# An antibody Fv against the N-terminal domain of Rho termination factor

The N-terminal domain of Rho termination factor presents a binder with a problem of mixed chemistry. At the site examined here, basic and acidic side chains crowd along helices and loops, interspersed with a few nonpolar residues. An antibody must accommodate both charges and cover the nonpolar surface without stranding polar groups away from water.

Target sequence: MKARVKIAFQDLKERAFRNAGSSFELTPERFKEINNAGYGVLVEEIKEEKKSSEVNKISMDDLKKMRKDDLISHANSLKIKVSEEDTKAEIIEKILGA

Starting Fv: VH: QVQLVQSGAEVKKPGSSVKVSCKASGYNFTKYLLHWVRQAPGQGLEWIGWILASRNFAEYNEKFKGKATITADESTNTAYMELSSLRSEDTAVYYCAREENDSEFQYWGQGTLVTVSS VL: DIQMTQSPSTLSASVGDRVTITCRSSQSDSSSDSSKEMEWYQQKPGKAPKLLIYKASKLQSGVPARFSGSGSGTEFTLTISSLQPDDFATYYCFQEYRYPYTFGQGTKVEVK

The two are predicted to dock like this:
Amino acid sequence: MKARVKIAFQDLKERAFRNAGSSFELTPERFKEINNAGYGVLVEEIKEEKKSSEVNKISMDDLKKMRKDDLISHANSLKIKVSEEDTKAEIIEKILGA
Amino acid sequence: QVQLVQSGAEVKKPGSSVKVSCKASGYNFTKYLLHWVRQAPGQGLEWIGWILASRNFAEYNEKFKGKATITADESTNTAYMELSSLRSEDTAVYYCAREENDSEFQYWGQGTLVTVSS
Amino acid sequence: DIQMTQSPSTLSASVGDRVTITCRSSQSDSSSDSSKEMEWYQQKPGKAPKLLIYKASKLQSGVPARFSGSGSGTEFTLTISSLQPDDFATYYCFQEYRYPYTFGQGTKVEVK
């Protein structure tokens, strides 16, 4: 199954850091383990793509922590034209100026 | 051509502060993130943070929050990094470096040696 | 923090040797291809670092073709196909897929 990370966490079992908003393959048993570890619901199952309204409004502090690929994805979700030829600074400026 | 020219070497006492400058030329200062990176003597490289000059909008490595303050002056195309409450462990060469489309440190300043000694 | 571990820490080599430096990250990025966020830098004493490779495998303009990079996931390599006198230096890998950005500890390539 595939899951989306809601809250960033250290995946000690697979030796990976799971960034918020990322997705990865896992077993249903591992999905339950992650969400039952006592840190709250860290991942959610990917089976529908509707309703992303809160994701479309990223805070300034969250924007500062985005990598270039994430900045491009965020700009696209806001219907702001950006490209891989833009710098991170240019993409940030386009998002903030929108 | 892109140039980053940093201020000269500094010798400081513990507990004082220092402000290192990085004057940019040959490009539009507001269109690229500018980073600060340090290298302690005989050691590797550590990323400190970056600034978006148009907004004085900086992000930091958590290790340097409270130690480093990164600012910029658009009118002079100059970025600054201030280090506060200096300790001997802050002795290092401090570099400014500019991003490019697909890399973080395409262009580098010459480095500024900050020495903290009693 | 992501720890970037380079191997070896010091390498003695002769002109003409094939040199391989490895870089291992303590974690992988599950959201994207981590190779897009790996870079290699060269540094000579008293000088600022110089970009060699970006996106794990792309050669920076002006860098000799004897340099190449490869890898994905948690393991990346820098290769110098035939070492030249200008290549004795310290080499750093660098990751930007998670804050804080981190460098490897460096690999010094020195004359045998």
């Amino acid at each position: 199954m595939k899951a989306r990370v809601k809250i960033a966490f250290q995946d000690l079992k697979e030796r990976a850091f799971r960034n918020a908003g990322s997705s990865f393959e896992l077993t249903p048993e591992r999905f339950k383990e992650i969400n039952n570890a006592g840190y709250g619901v860290l991942v959610e199952e990917i089976k529908e793509e509707k309703k992303s309204s809160e994701v479309n409004k990223i805070s300034m502090d969250d924007l500062k922590k985005m990598r270039k690929d994430d900045l491009i994805s965020h700009a696209n979700s806001l219907k702001i034209k950006v490209s891989e030829e833009d710098t991170k600074a240019e993409i940030i400026e386009k998002i903030l100026g929108a | 051509q892109v140039q980053l020219v940093q201020s000269g070497a500094e010798v400081k006492k513990p507990g004082s502060s220092v402000k290192v400058s990085c004057k940019a030329s040959g490009y539009n200062f507001t269109k690229y993130l500018l980073h600060w990176v340090r290298q302690a003597p005989g050691q590797g490289l550590e990323w400190i943070g970056w600034i978006l000059a148009s907004r004085n909008f900086a992000e930091y490595n958590e290790k340097f929050k409270g130690k480093a303050t990164i600012t910029a002056d658009e009118s002079t195309n100059t970025a600054y990094m201030e280090l506060s409450s200096l300790r001997s462990e802050d002795t290092a060469v401090y570099y400014c470096a500019r991003e490019e489309n697909d890399s973080e440190f395409q262009y580098w300043g010459q480095g500024t040696l900050v020495t903290v000694s009693s | 923090d992501i720890q970037m571990t380079q191997s070896p820490s010091t390498l003695s080599a002769s002109v003409g040797d094939r040199v391989t430096i490895t870089c291992r990250s303590s974690q992988s990025d599950s959201s994207s291809d981590s190779s897009k966020e790996m870079e290699w830098y060269q540094q000579k004493p008293g000088k600022a670092p110089k970009l060699l490779i970006y996106k794990a495998s792309k050669l920076q303009s002006g860098v000799p073709a004897r340099f190449s990079g490869s890898g994905s996931g948690t393991e990346f390599t820098l290769t110098i196909s035939s070492l030249q006198p200008d290549d004795f230096a310290t080499y750093y890998c660098f990751q930007e897929y998670r804050y804080p950005y981190t460098f490897g500890q460096g690999t010094k390539v020195e004359v045998k």

Residues are numbered sequentially along each chain, rather than by an antibody convention. Every structure and binding outcome described here was computed, not measured. Each variant was built on the incumbent, the best design up to that point, and compared with it.

## Heavy-chain contacts from T87 to L96 of the target

Checked in silico, heavy-chain Y32E looked like a downgrade. The glutamate still lay against target T87, as the CDR-H1 tyrosine had, but the pose shifted. Losing the broad ring, or adding negative charge near target E90, may have been responsible.

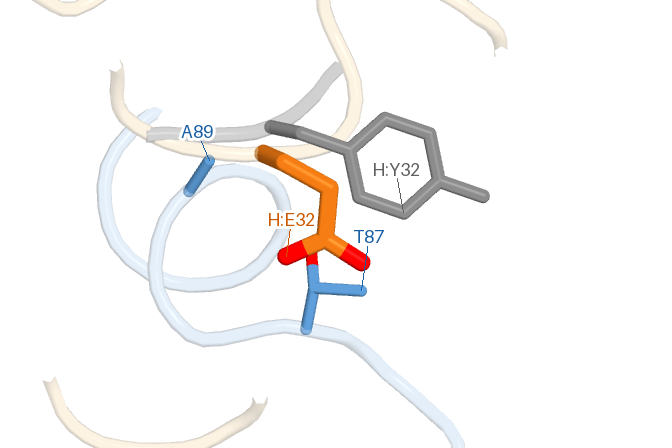
Heavy-chain Y32E beside target T87 and A89, with the old side chain gray, the new one orange and target residues blue. Each close-up shows one of several predicted models, with close polar atoms joined by dashes; the discussion ignores those that don't recur across predictions.

When heavy-chain R55I was introduced, the predicted complex was much weaker, with no reliable binding geometry. In CDR-H2, the arginine had rested against target E93 and L96 and formed a salt bridge with E93. A short, branched isoleucine probably could not span that surface.

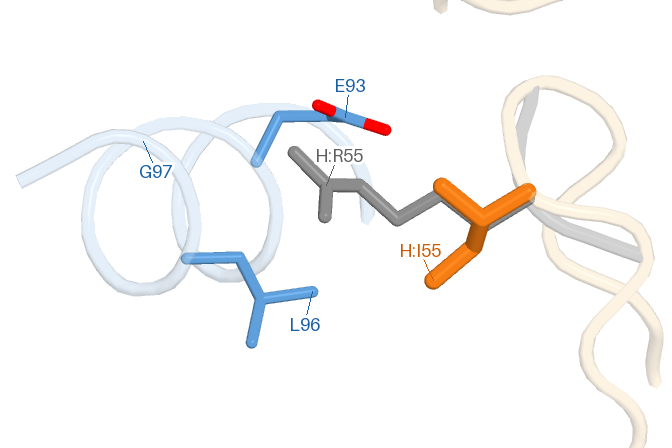
Heavy-chain R55I, laid onto the earlier design's pose, with target E93, L96 and G97.

By the model's reckoning, heavy-chain L33V was a far weaker binder than the incumbent and could not be placed with confidence. The CDR-H1 leucine had nestled against target K88 and A89. Valine is also nonpolar but one carbon shorter, which suggests that reach and shape mattered here.

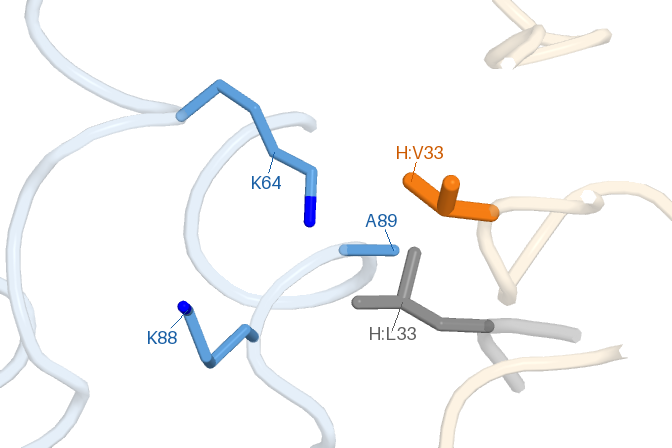
Heavy-chain L33V with target K64, K88 and A89.

Heavy-chain Y32R with light-chain S28P looked like a wash in silico. The arginine kept the contact with target T87 and added a salt bridge to E90, while heavy-chain E99 also settled against T87. Neither serine nor proline at light-chain 28 engaged the target steadily. The new charge pair may only have offset the lost ring, and neither substitution was kept.

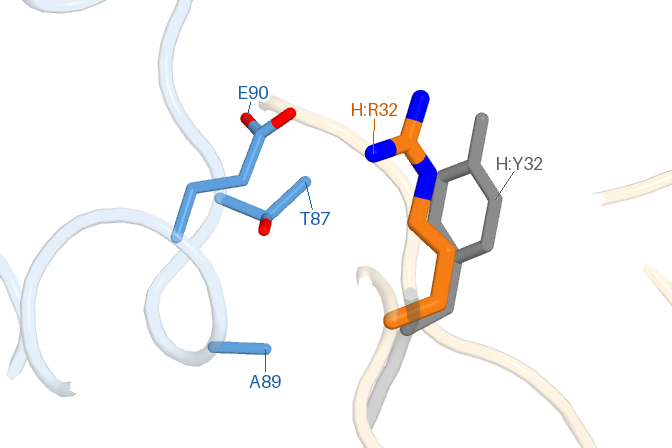
Heavy-chain Y32R with target T87, A89 and E90.

## The light chain at target R67 and D69

With light-chain E37Q, the modelled complex was about as tight as before. The CDR-L1 glutamate had lain against target R67 in a salt bridge, but also sat near the like-charged D69. Glutamine only grazed both, and heavy-chain R55 lost its packing against target E93. Removing an attraction and a repulsion together plausibly left little net change, and the incumbent stayed.

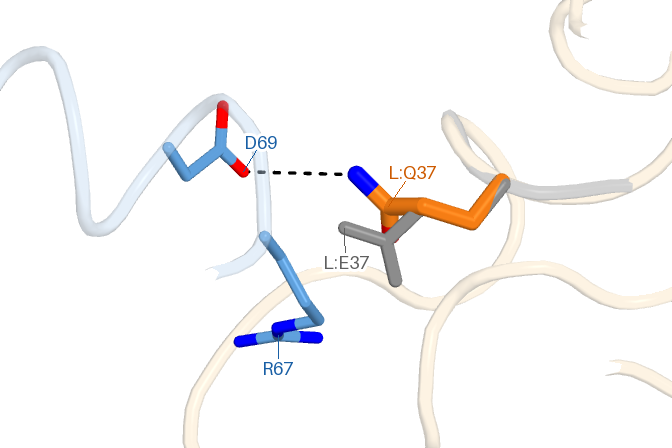
Light-chain E37Q with target R67 and D69, the old binder laid onto the new pose.

## CDR-H1 and CDR-H2 along the target helices

The heavy-chain L52N variant was predicted to bind far more weakly, and its placement was uncertain. The leucine had covered target A89, I92 and E93. Asparagine is similar in size, but its amide would be costly to bury against this largely nonpolar patch.

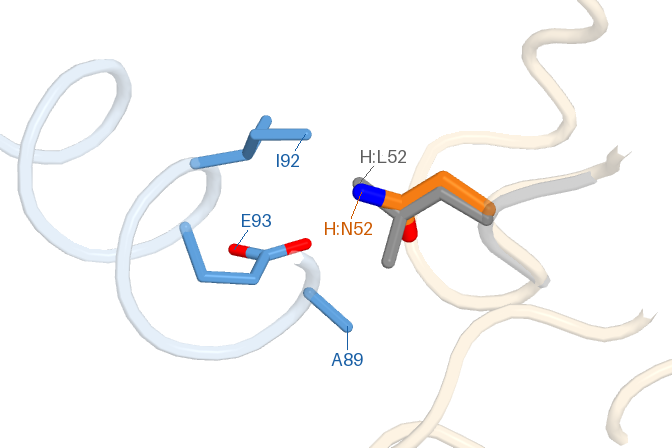
Heavy-chain L52N, laid onto the earlier design's pose, with target A89, I92 and E93.

Heavy-chain L52F with R55P came out of the calculation as a severe downgrade, lacking a dependable pose. Phenylalanine may have crowded the leucine's place over target A89 and I92, while proline restricts the backbone and lacks arginine's reach toward E93 and L96. Their effects could not be separated.

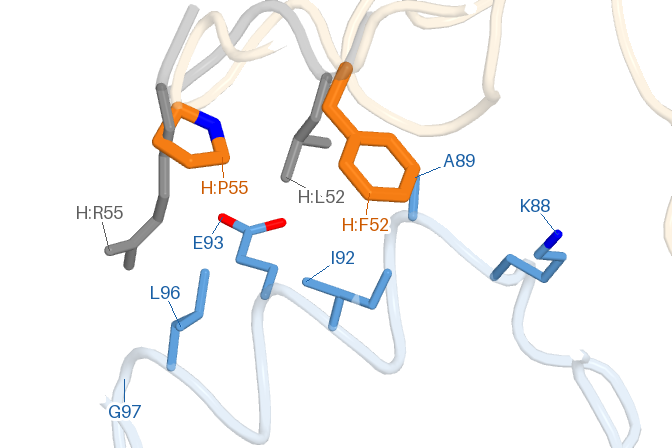
Heavy-chain L52F and R55P with target K88, A89, I92, E93, L96 and G97.

When heavy-chain L33D and light-chain S30R were introduced, the predicted complex was much weaker and poorly defined. The serine had made no steady target contact, whereas the leucine had touched K88 and A89. Burying a carboxylate there was the likelier problem, despite the neighboring target lysine.

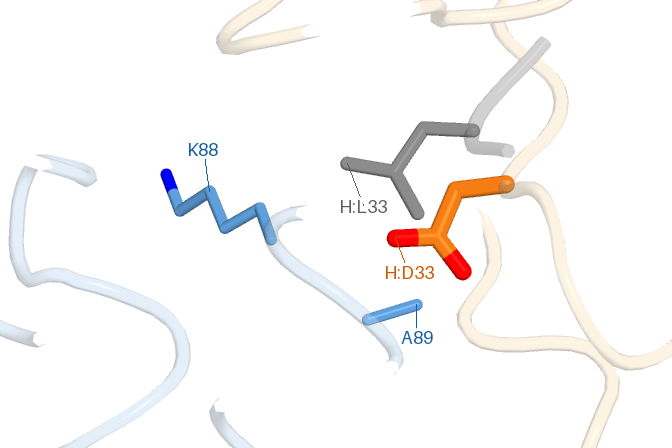
Heavy-chain L33D with target K88 and A89.

The model rated heavy-chain Y32N a weaker binder than the incumbent. Where tyrosine had covered target T87, asparagine merely brushed T87 and A89. Heavy-chain L52 gained contact with target M60, but heavy-chain R55 lost its packing against E93, and heavy-chain A58 its backbone hydrogen bond to K64. Together, the variants at position 32 suggested a preference for a large side chain without negative charge.

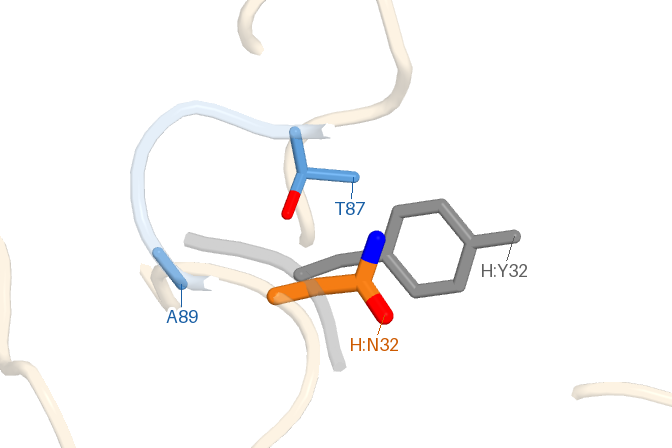
Heavy-chain Y32N with target T87 and A89.

Checked in silico, heavy-chain A58W looked like a downgrade. This CDR-H2 position hydrogen-bonded to target K64 through its backbone both before and after, and the indole added no contact. The contacts did not explain the decline.

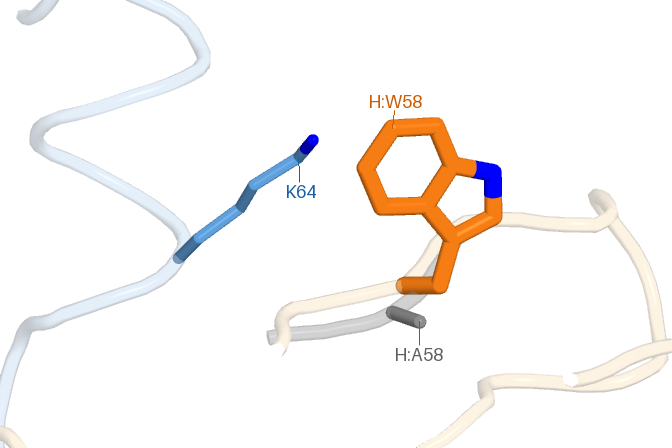
Heavy-chain A58W with target K64.

Pairing heavy-chain L33D with light-chain S31N gave a much weaker predicted complex with no trustworthy geometry. The serine had only skimmed target R67, while the aspartate again displaced leucine from K88 and A89. Similar results with different light-chain partners pointed toward L33D, although it was never tested alone.

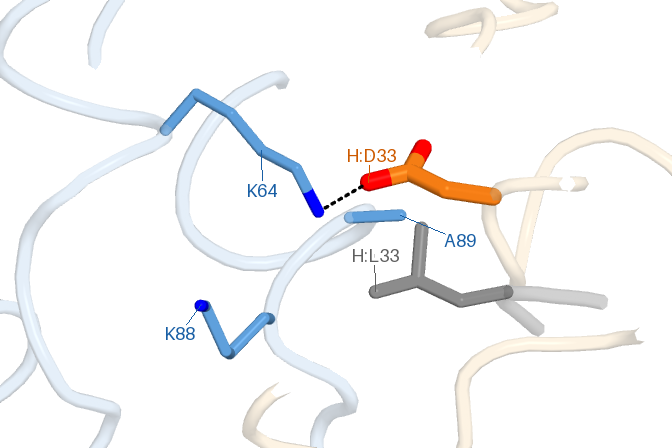
Heavy-chain L33D with target K64, K88 and A89.

## CDR-H2 and the CDR3 loops

By the model's reckoning, heavy-chain F57L with light-chain Y101F bound more strongly than the incumbent. The leucine retained phenylalanine's contacts with target M60 and K64 but gave up I92, which heavy-chain W50 now touched. Heavy-chain E59 also gained packing against target K65. In CDR-L3, removing the tyrosine hydroxyl eliminated a hydrogen bond to target K88 and left only a glancing contact. Repacking may have outweighed that loss, but neither substitution could be credited alone. Both were carried forward.

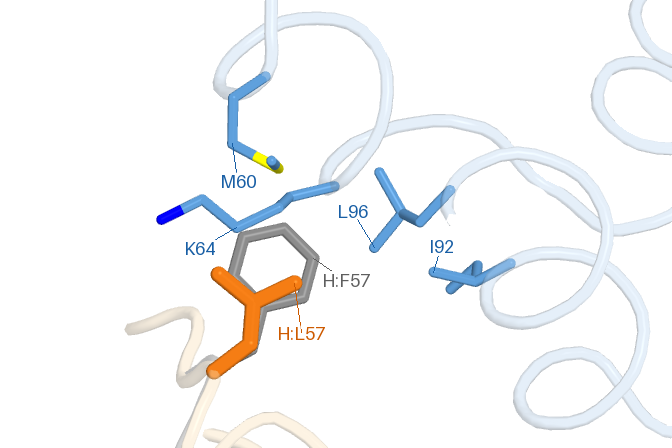
Heavy-chain F57L with target M60, K64, I92 and L96.

Heavy-chain R55Y with E100G looked like an upgrade in silico. Tyrosine gave up the salt bridge to target E93 but lay against both E93 and L96. In CDR-H3, the glutamate had lacked a steady contact, and glycine just grazed target T87. Heavy-chain K31 gained a salt bridge to E93 and heavy-chain L52 gained packing against it, while heavy-chain W50 lost contact with I92.

The ring may have supplied reach that isoleucine lacked, though removing the glutamate could also have helped. The pair joined the incumbent, indicating that a positive charge at position 55 was dispensable in this setting.

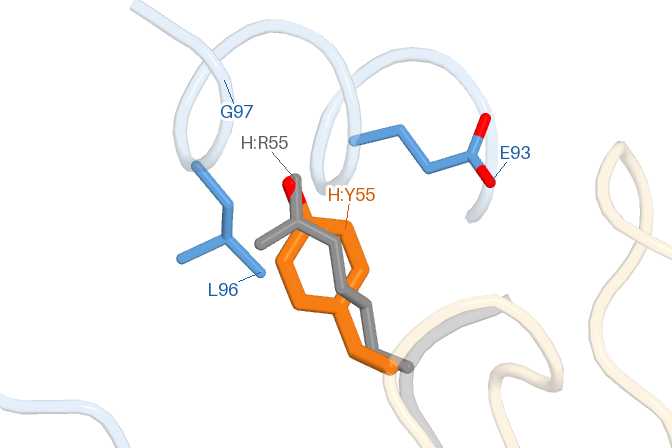
Heavy-chain R55Y with target E93, L96 and G97.

## Contacts across the site, from target M60 to A89

When heavy-chain L33P and light-chain E37Y were introduced, the modelled complex was far weaker and its arrangement unresolved. The variant gave up both the leucine against target K88 and A89 and the glutamate paired with R67. Earlier results at position 33 cast suspicion on the proline, but this variant alone could not assign the loss.

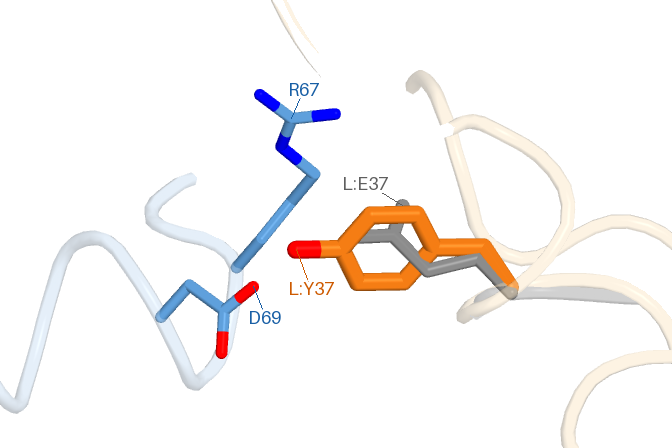
Light-chain E37Y, laid onto the earlier design's pose, with target R67 and D69.

Heavy-chain L57H with A58L was predicted to bind much more weakly than the incumbent, with no convincing placement. Histidine put a polar ring where leucine had met target M60 and K64, and position 58, whose backbone had bonded to K64, was again enlarged. Either change could have disturbed the loop.

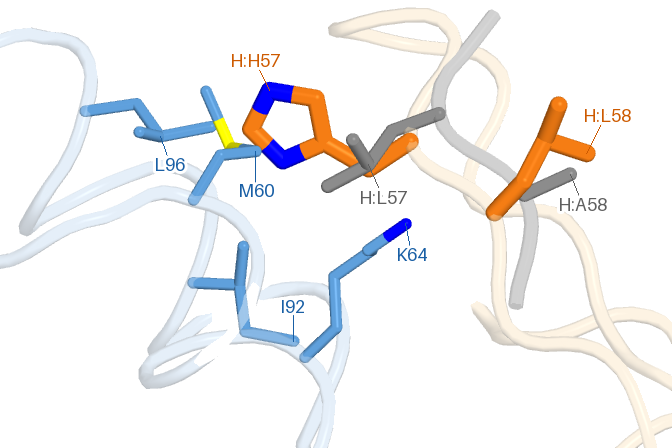
Heavy-chain L57H and A58L, laid onto the earlier design's pose, with target M60, K64, I92 and L96.

Checked alone in silico, light-chain E37Y looked like an upgrade and was retained. Tyrosine lost the salt bridge to target R67 but still rested against that residue, and it hydrogen-bonded to both the backbone and side chain of D69. Heavy-chain E59 lost a salt bridge to target K64. Unlike glutamine, tyrosine apparently had the size to engage both R67 and D69. The result also implicated heavy-chain L33P in the earlier pair's predicted loss.

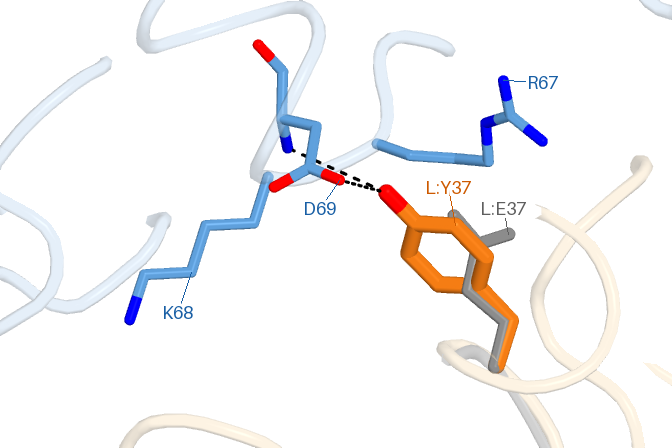
Light-chain E37Y with target R67, K68 and D69, the old binder laid onto the new pose.

## What the target asks of a binder

The best design carried heavy-chain R55Y, F57L and E100G, with light-chain E37Y and Y101F. It was predicted to bind far better than the starting Fv, through a confidently modelled interface.

Final Fv: VH: QVQLVQSGAEVKKPGSSVKVSCKASGYNFTKYLLHWVRQAPGQGLEWIGWILASYNLAEYNEKFKGKATITADESTNTAYMELSSLRSEDTAVYYCAREGNDSEFQYWGQGTLVTVSS VL: DIQMTQSPSTLSASVGDRVTITCRSSQSDSSSDSSKYMEWYQQKPGKAPKLLIYKASKLQSGVPARFSGSGSGTEFTLTISSLQPDDFATYYCFQEYRYPFTFGQGTKVEVK

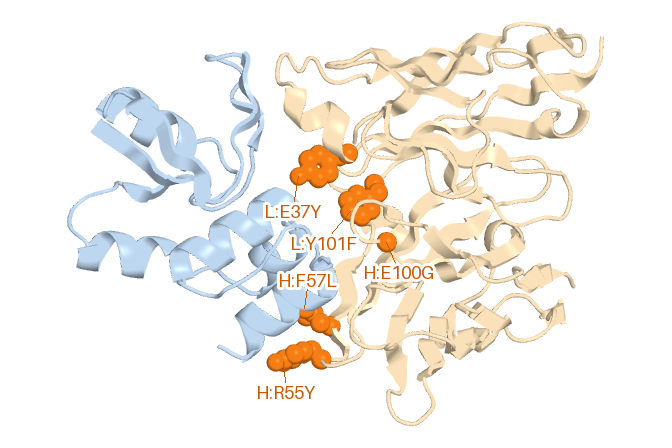
The final complex, with the target pale blue, the binder pale orange and side chains that differ from the start as orange spheres.

The predictions favored a closely fitting nonpolar center: leucine at heavy-chain 33 against target K88 and A89, at 52 against A89, I92 and E93, and at 57 against M60 and K64. Around it, they favored tyrosine at heavy-chain 32 over T87, at heavy-chain 55 over E93 and L96, and at light-chain 37 between R67 and D69. Support for the new residues at 55 and 57 came only from paired substitutions.

Charged partners, none varied directly, completed the modelled interface. Heavy-chain E59 paired with target K65, heavy-chain D102 with K68, and heavy-chain E104 and light-chain E96 with K88. Heavy-chain K31 and light-chain K36 met target E90 and D69, respectively.

On the heavy chain, the predictions argued against shortening L33 or putting polar groups in the nonpolar center. They also disfavored small or acidic residues at 32, short side chains at 55 and bulk at 58. Even on this highly charged target, they preferred designs that preserved close packing, sometimes at the cost of a salt bridge.